The target is an amidohydrolase family protein from Gammaproteobacteria, possibly a single domain of it.

Target sequence: YGWRIRNEDVAAFCQSQGPRFIGFAGVDPNKGMTAVRELDHAIRNLGLRGLNLQCFEHKMAINDRRMYPLYAKCIELDIPVNIH

Starting binder sequence: QLYFAAGMDLPLPDRYREFWERMSEEELEGAIAWSEFLDEKLREEVAARAASGELSEEELERFRRQAREELRELREVRRVVRRVLRRKRRRRRQ

This is the structural model for those sequences.
């Protein structure tokens, strides 16, 4: 459908429900370094614990060069990537 | 552990009762809470887009139709999950 839940919304939900719920960030890989900064903020400031990528939604293969800055950031942050 | 992600639709398979029956009561309660949270956020988004004045009448009506369908699906998921949860609670009392 035509709208998407935001990283801040996931963070708020997880905080309201307690530590058993783990939030994963979503970003648009087409946004380049803006996506990388959004991921960093989501992990460091919002308390999210991983990256969720929906490659079909972004019409990208998992080996697309636009993904690599995000993968590098995940390595830096030591977080898992969930590829949907 | 349960995880929730930005940009994720409701957990698949939301229409498969057997999937929900394997989940714990806590996981089922979480799914209900998540569905209620999505319902609230979608209603807020509809109101915000209507108030913005940025959409044509046709675009706004299309968005409202899509939102109504999504809200219906969220209600159906909650209905199914609540039924599974009630059945699990009855069996636990025996």
């Amino acid at each position: 459908y035509g709208w998407r839940i935001r990283n801040e919304d996931v963070a708020a939900f997880c905080q309201s429900q307690g530590p058993r719920f783990i939030g994963f960030a979503g970003v648009d890989p087409n946004k380049g370094m803006t996506a990388v900064r959004e991921l960093d903020h989501a992990i460091r400031n919002l308390g999210l614990r991983g990256l969720n990528l929906q490659c079909f939604e972004h019409k990208m293969a998992i080996n697309d060069r636009r993904m690599y800055p995000l993968y590098a950031k995940c390595i830096e942050l030591d977080i898992p990537v969930n590829i949907h | 552990q349960l995880y929730f992600a930005a940009g994720m639709d409701l957990p698949l398979p939301d229409r498969y009762r057997e999937f929900w029956e394997r989940m714990s009561e806590e996981e089922l309660e979480g799914a209900i809470a998540w569905s209620e949270f999505l319902d609230e956020k979608l209603r807020e988004e509809v109101a915000a887009r209507a108030a913005s004045g940025e959409l044509s009448e046709e675009e706004l009506e299309r968005f409202r139709r899509q939102a109504r369908e999504e809200l219906r699906e969220l209600r159906e998921v909650r209905r199914v999950v609540r039924r599974v949860l009630r059945r699990k609670r009855r069996r636990r009392r025996q």

All structures and binding outcomes here are computed predictions rather than measurements.

## Mutant 1: positions 6 and 41

The first mutant changes alanine 6 to tryptophan in the binder's strand and lysine 41 to arginine in its second helix. The starting design, which serves as the parent, has no reliable placement on the target, so neither residue has known contacts. Relative to the parent, the edits seem to disfavor predicted complex formation. The mutant's placement is equally uncertain, leaving the cause open.

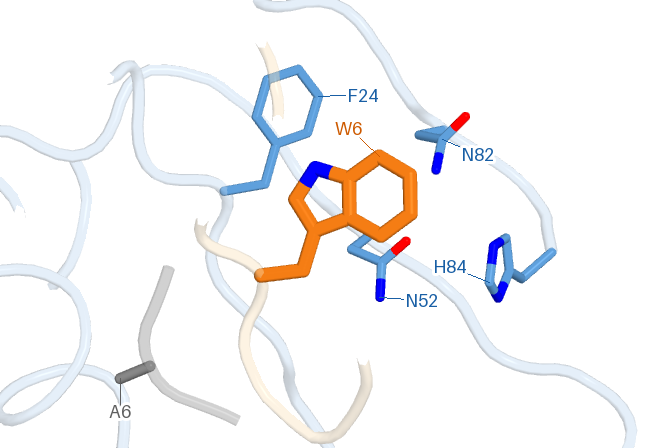
Alanine 6 to tryptophan near target Phe24, Asn52 and Asn82, with the parent overlaid on the mutant's pose (old side chain gray, new orange, target residues blue). Throughout, dashed lines are the polar contacts of just the one model drawn; the text goes by what most predictions agree on, which may be fewer bonds.

## Mutant 2: position 5

The edit is alanine 5 to methionine, at a strand position with no assigned contacts. If it is made, predicted binding is likely to be comparable. Met5 lies against target Phe24, Asn52 and Asn82, plausibly through its longer reach, but the parent is retained.

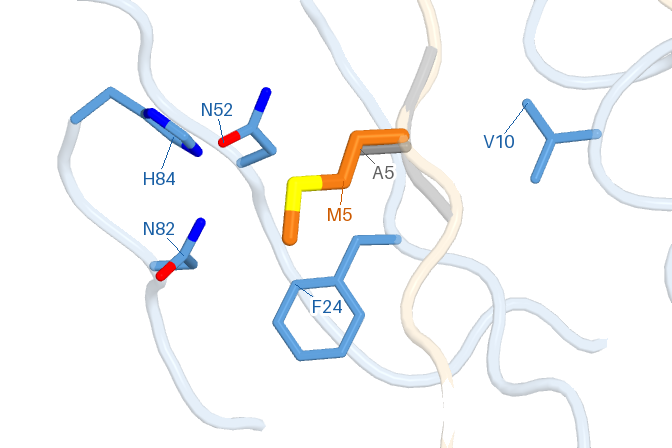
Alanine 5 to methionine, with target Phe24, Asn52 and Asn82.

## Mutant 3: positions 6, 26, 37 and 41

Alanine 6 to phenylalanine accompanies three second-helix edits: glutamate 26 to aspartate, phenylalanine 37 to methionine and lysine 41 to tryptophan. The original contacts are unknown. Grafting these onto the parent loosens its predicted grip. No dependable pose emerges to show which edit matters.

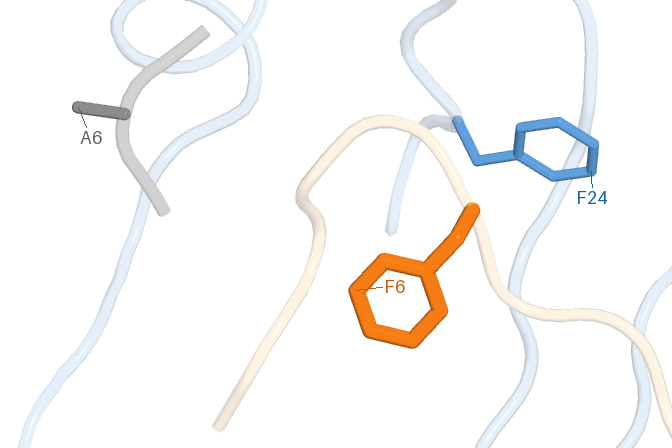
Alanine 6 to phenylalanine near target Phe24, with the parent overlaid on the mutant's pose.

## Mutant 4: positions 33 and 41

Alanine 33 to valine and lysine 41 to glutamate alter the second helix, whose partners remain undefined. The pair seems to disfavor the modelled complex. Placement stays uncertain, and the added bulk cannot be separated from the charge reversal.

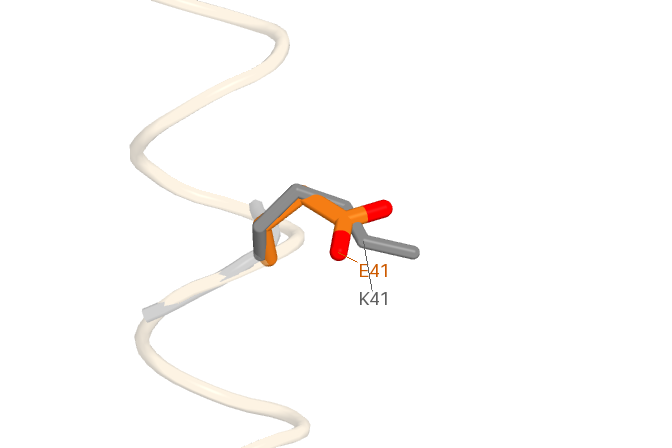
Lysine 41 to glutamate, with the parent overlaid on the mutant's pose and no target residue nearby.

## Mutant 5: positions 1, 34, 37 and 63

This mutant combines glutamine 1 to glutamate, tryptophan 34 to tyrosine, phenylalanine 37 to glutamate and phenylalanine 63 to serine, all without established contacts. Predicted binding is likely to be poorer. The pose remains unresolved, though making helical aromatics polar could cost hydrophobic packing.

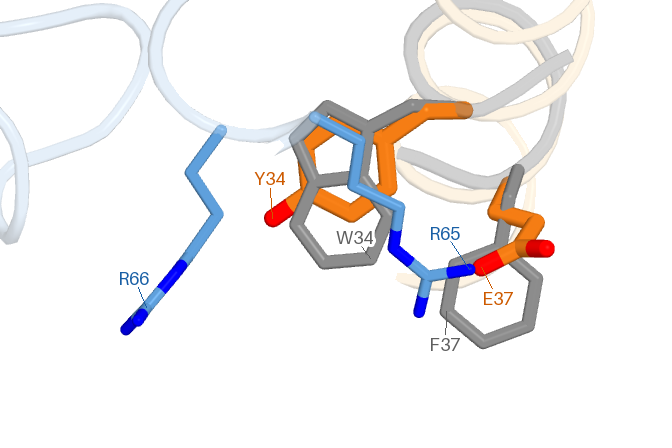
Tryptophan 34 to tyrosine and phenylalanine 37 to glutamate near target Arg65 and Arg66, with the parent overlaid on the mutant's pose.

## Mutant 6: position 37

Phenylalanine 37 to asparagine is made alone, again without known partners. It loosens the parent's predicted grip. No trustworthy pose explains this, but asparagine is polar and a poor helix former, and the position may need a hydrophobic side chain.

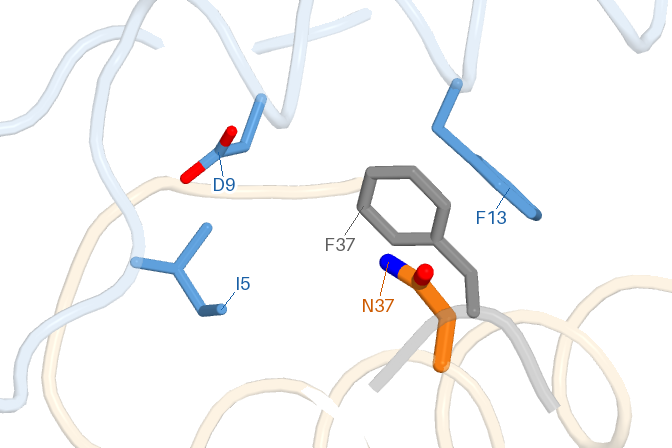
Phenylalanine 37 to asparagine, with target Ile5, Asp9 and Phe13.

## Mutant 7: position 20

Tryptophan 20 to phenylalanine shrinks a first-helix ring with no assigned contacts. The edit seems to favor predicted complex formation, and this mutant becomes the parent. The binder now has a defined pose, yet Phe20 makes no lasting contact with the target, so the effect may act through the binder's own fold.

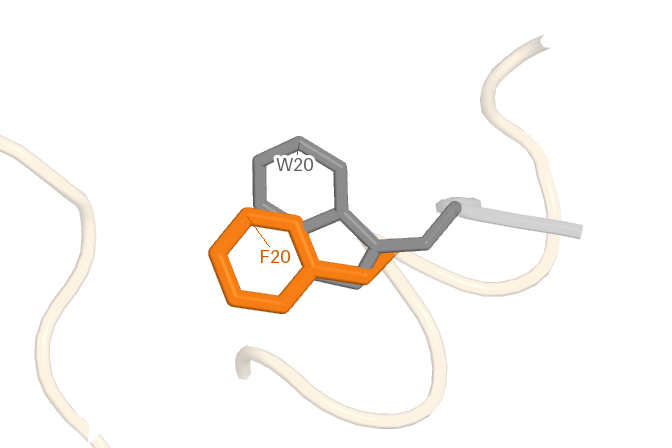
Tryptophan 20 to phenylalanine, with no target residue nearby.

## Mutant 8: position 3

Tyrosine 3 to proline replaces a loop residue that precedes the binder's strand and rests on target Ile22 and Phe24. Predicted binding is likely to be better, and the edit is carried forward.

The pose shifts, setting Pro3 against target Arg20 and Ile22. Binder Gln1 and Leu2 lose contacts, while Phe4 gains a backbone hydrogen bond to target Arg20. Binder Ala6 gains one to target Ile22 and also meets Phe13. Proline restricts the backbone and lacks an amide hydrogen, so it may steer the strand into this new register.

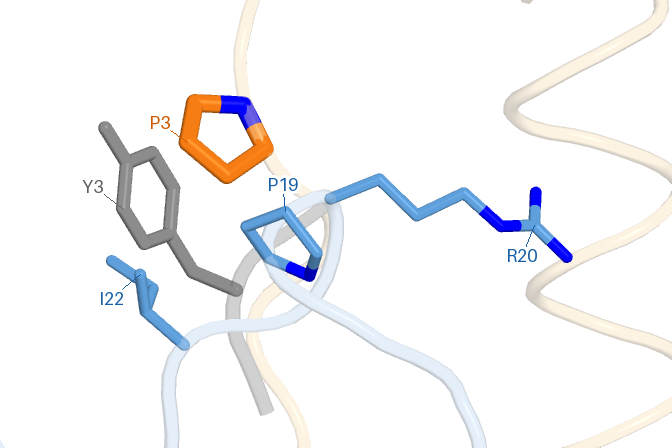
Tyrosine 3 to proline near target Pro19, Arg20 and Ile22, with the parent overlaid on the mutant's pose.

## Mutant 9: positions 33 and 34

Alanine 33 to threonine and tryptophan 34 to tyrosine alter second-helix neighbours. Both originals touch target Phe13, and the tryptophan also reaches Ile5. Grafting on the pair improves the predicted grip, giving a new parent.

Tyr34 keeps only target Phe13, while Thr33 spans Phe13 and Phe21, and binder Pro3 also reaches Phe21. A slightly larger residue beside a smaller ring may fit this aromatic patch better, though neither edit is tested alone.

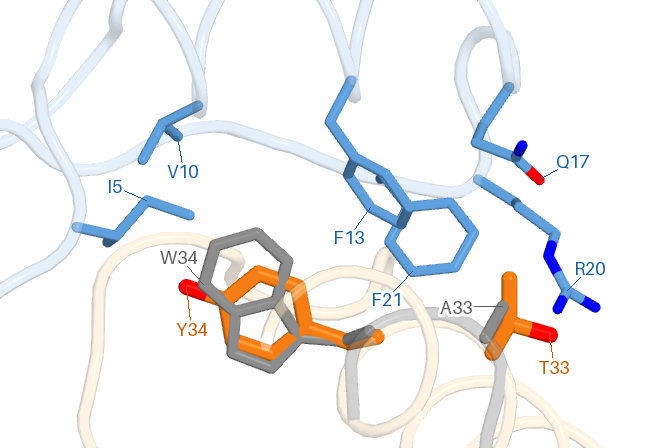
Tryptophan 34 to tyrosine and alanine 33 to threonine, with target Ile5, Phe13 and Phe21.

## Mutant 10: positions 29 and 38

The edits are glutamate 29 to glutamine and leucine 38 to histidine, in the second helix. The glutamate grazes target Arg20, and the leucine lies on target Ile5. Together the edits seem to disfavor the modelled complex.

Gln29 has no stable partner and binder Pro3 leaves target Phe21, although His38 touches target Trp3 and Ile5 and the third helix reaches target Tyr1. A polar ring may suit this hydrophobic patch poorly despite the added contacts.

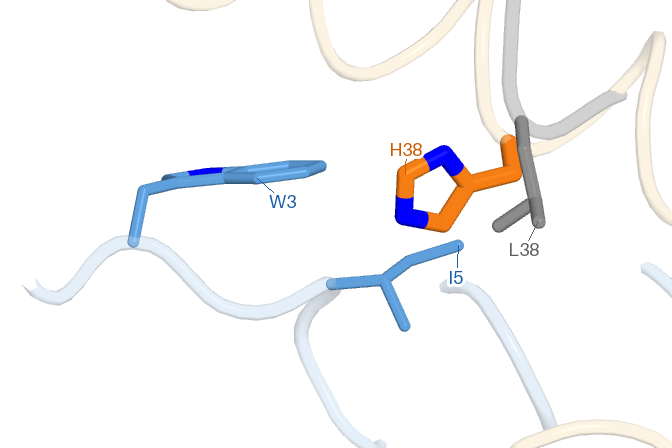
Leucine 38 to histidine, with target Trp3 and Ile5.

## Mutant 11: positions 41 and 42

Lysine 41 to glutamine and leucine 42 to glutamine replace helical residues that both contact target Trp3, with the lysine also meeting Ile5 and Asp9. Predicted binding is likely to be much poorer. The binder loses its defined placement, perhaps because two amides replace neither the nonpolar cover for target Trp3 nor the positive charge near Asp9.

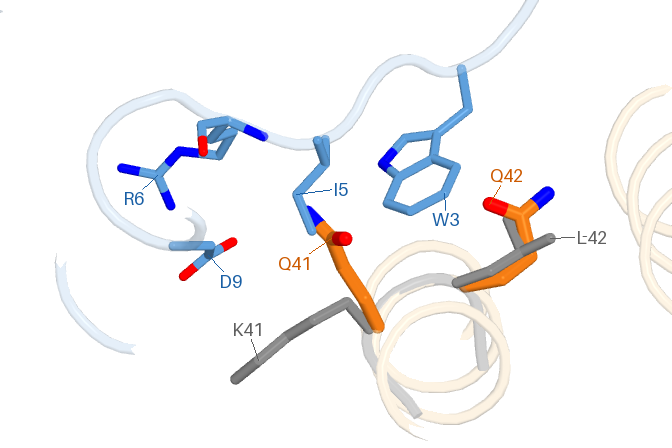
Lysine 41 and leucine 42 to glutamine near target Trp3, Ile5 and Asp9, with the mutant overlaid on the parent's pose.

## Mutant 12: positions 3, 8, 13 and 73

Proline 3 to tyrosine joins methionine 8 to aspartate, proline 13 to alanine and glutamate 73 to arginine. Binder Pro3 touches target Arg20, Phe21 and Ile22, loop residue Met8 touches target Phe24, Asn52 and Asn82, and the others make no regular contact. The set greatly loosens the predicted grip.

Binder Asp8 hydrogen-bonds to target Asn52, Gln54 and His84, and binder Glu26 forms a salt bridge with target Arg20. However, the pose shifts, Tyr3 returns to target Ile22 and Phe24, and the backbone bonds gained with proline disappear. The new polar contacts apparently cannot offset the lost strand register.

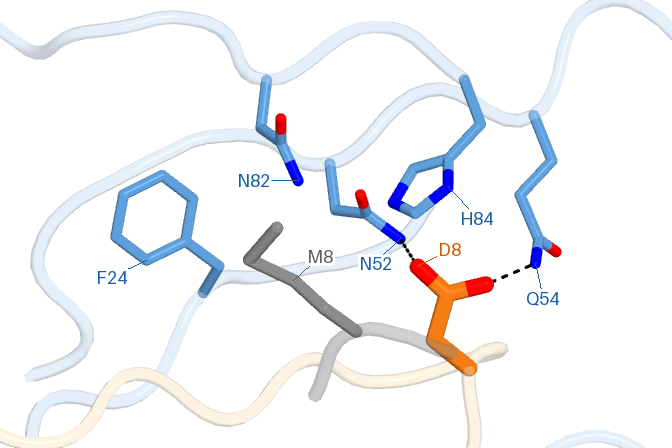
Methionine 8 to aspartate, with target Asn52, Gln54 and His84.

## Mutant 13: position 74

Leucine 74 to tryptophan enlarges a third-helix residue that does not engage the target. It seems to disfavor predicted complex formation. Trp74 finds no partner either, and binder Gln66 newly touches target Tyr1, so the contacts do not explain the loss.

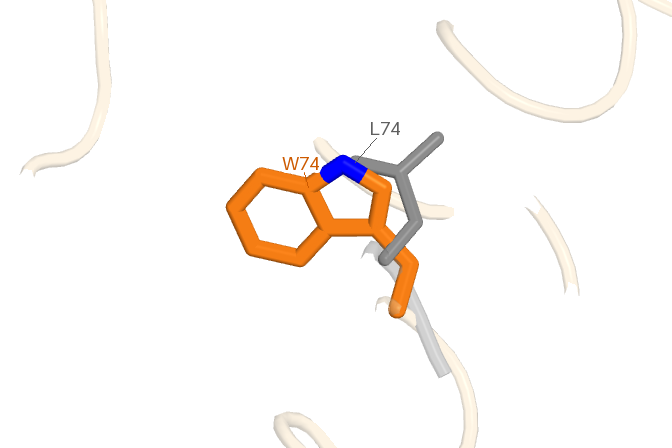
Leucine 74 to tryptophan, with no target residue nearby.

## Mutant 14: position 19

Phenylalanine 19 to methionine alters a first-helix residue outside the interface. Predicted binding is likely to be comparable, and the parent stays. Met19 also lacks target contacts, and one hydrophobic side chain may simply stand in for another.

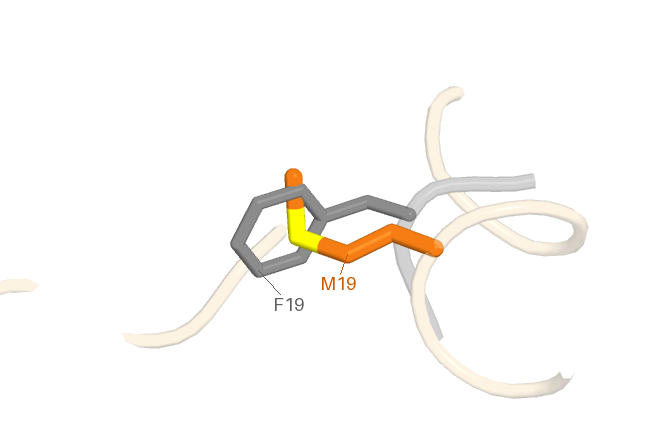
Phenylalanine 19 to methionine, with no target residue nearby.

## Mutant 15: positions 5, 9, 70 and 81

This mutant carries alanine 5 to valine, aspartate 9 to lysine, glutamate 70 to methionine and valine 81 to alanine. Ala5 touches target Phe24, loop residue Asp9 hydrogen-bonds to target Gln54, Glu70 brushes target Trp3, and Val81 has no partner. The combination improves the predicted grip and becomes the parent.

Val5 covers target Ile22 and Phe24, although binder Met8 leaves Phe24. Lys9 lies against target Gln54 and forms a salt bridge with Glu57, Met70 settles on target Trp3, and Ala81 remains uninvolved. Valine's preference for strands and the extra hydrophobic packing may both help, but no edit is isolated.

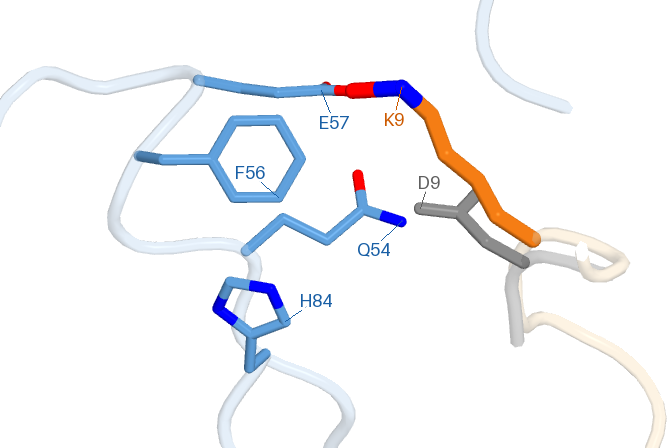
Aspartate 9 to lysine, with target Gln54 and Glu57.

## Mutant 16: positions 9 and 26

Lysine 9 to aspartate replaces the partner of target Gln54 and Glu57, while glutamate 26 to glycine alters a helical residue without one. The pair seems to leave predicted complex formation about the same, and is not adopted. Asp9 still touches target Gln54, but the salt bridge goes, as do binder Met8's contacts with target Asn52 and Asn82. These interactions therefore appear dispensable, unless Gly26 compensates.

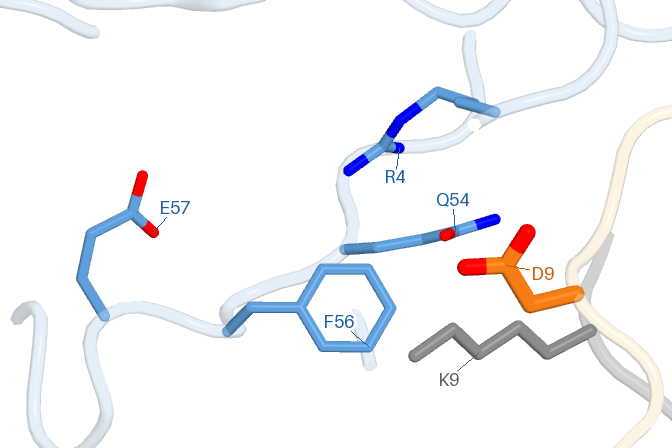
Lysine 9 to aspartate, with target Gln54 and Glu57.

## Mutant 17: positions 4, 6, 7 and 33

The edits are phenylalanine 4 to leucine, alanine 6 to glutamate, glycine 7 to leucine and threonine 33 to leucine. Phe4 and Ala6 make the strand's backbone bonds and touch target Phe21 and Phe13 respectively. Thr33 meets both rings, and Gly7 skims target Val10, Phe24 and Asn52. Predicted binding is likely to be far poorer. No reliable pose survives, possibly because larger side chains crowd the strand pairing.

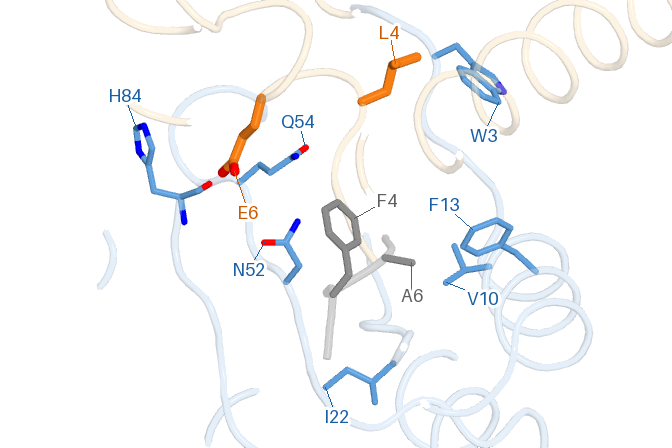
Alanine 6 to glutamate and phenylalanine 4 to leucine near target Val10, Phe13 and Ile22, with the mutant overlaid on the parent's pose.

## Mutant 18: positions 3, 6, 38 and 41

Proline 3 to aspartate and alanine 6 to asparagine accompany leucine 38 to tryptophan and lysine 41 to arginine. The first two originals line the target's Arg20 to Phe24 segment, while the helical pair contacts target Ile5, with Lys41 also on Trp3 and Asp9. These edits sharply loosen the predicted grip. Placement becomes uncertain, perhaps because both the strand and the helical face are disturbed.

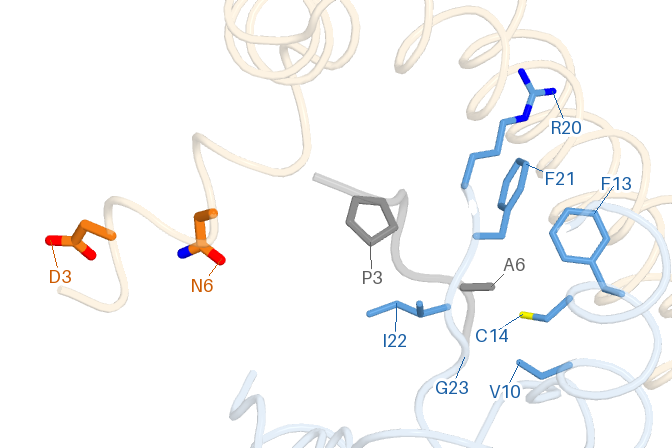
Alanine 6 to asparagine and proline 3 to aspartate near target Phe13, Arg20 and Ile22, with the mutant overlaid on the parent's pose.

## Mutant 19: positions 7, 9, 42 and 63

Glycine 7 to aspartate, lysine 9 to glutamate, leucine 42 to glutamate and phenylalanine 63 to leucine are combined. Gly7 lightly touches target Val10, Phe24 and Asn52, Lys9 meets target Gln54 and Glu57, and Leu42 and Phe63 rest on target Trp3. The set seems to strongly disfavor the modelled complex, and no credible pose remains. Since an acid at position 9 is tolerated in mutant 16, crowding at position 7 or lost packing on target Trp3 is the likelier cause.

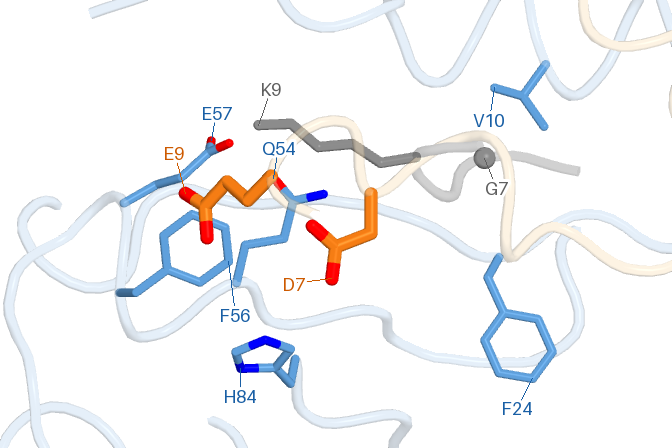
Glycine 7 to aspartate and lysine 9 to glutamate near target Val10, Phe24 and Glu57, with the mutant overlaid on the parent's pose.

## The resulting design

The best design is mutant 15, which also carries the edits of mutants 7, 8 and 9. It is predicted to bind far better than the start, with a confidently modelled interface.

Final sequence: QLPFVAGMKLPLPDRYREFFERMSEEELEGAITYSEFLDEKLREEVAARAASGELSEEELERFRRQAREMLRELREVRRVARRVLRRKRRRRRQ

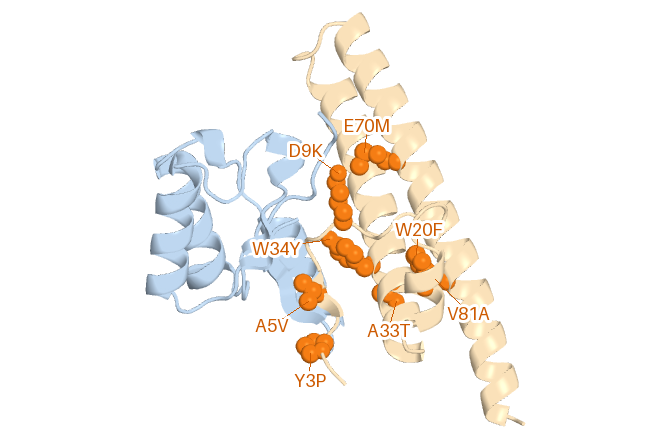
The final complex, with the target pale blue, the binder pale orange and side chains that differ from the start as orange spheres.

The predictions favor a binder whose residues 4 and 6 pair through backbone hydrogen bonds with target Arg20, Ile22 and Phe24. The favored segment has proline at 3, phenylalanine at 4 against target Phe21, valine at 5 over Ile22 and Phe24, and small residues at 6 and 7. Position 9 appears to accept either charge.

They also favor largely hydrophobic helical packing. Binder Thr33, Tyr34 and Phe37 cover target Phe13, and Phe37, Leu38 and Lys41 cover target Ile5. Binder Lys41, Leu42, Glu45, Phe63 and Met70 surround target Trp3. Away from the interface, phenylalanine is preferred to tryptophan at binder position 20.

The predictions discourage replacing Pro3 or Lys41, enlarging positions 6 and 7, and placing polar residues at 37, 38 or 42, although most of this evidence comes from combined edits. Throughout, added contacts appear to matter less than preserving the strand register and the nonpolar cover beside it.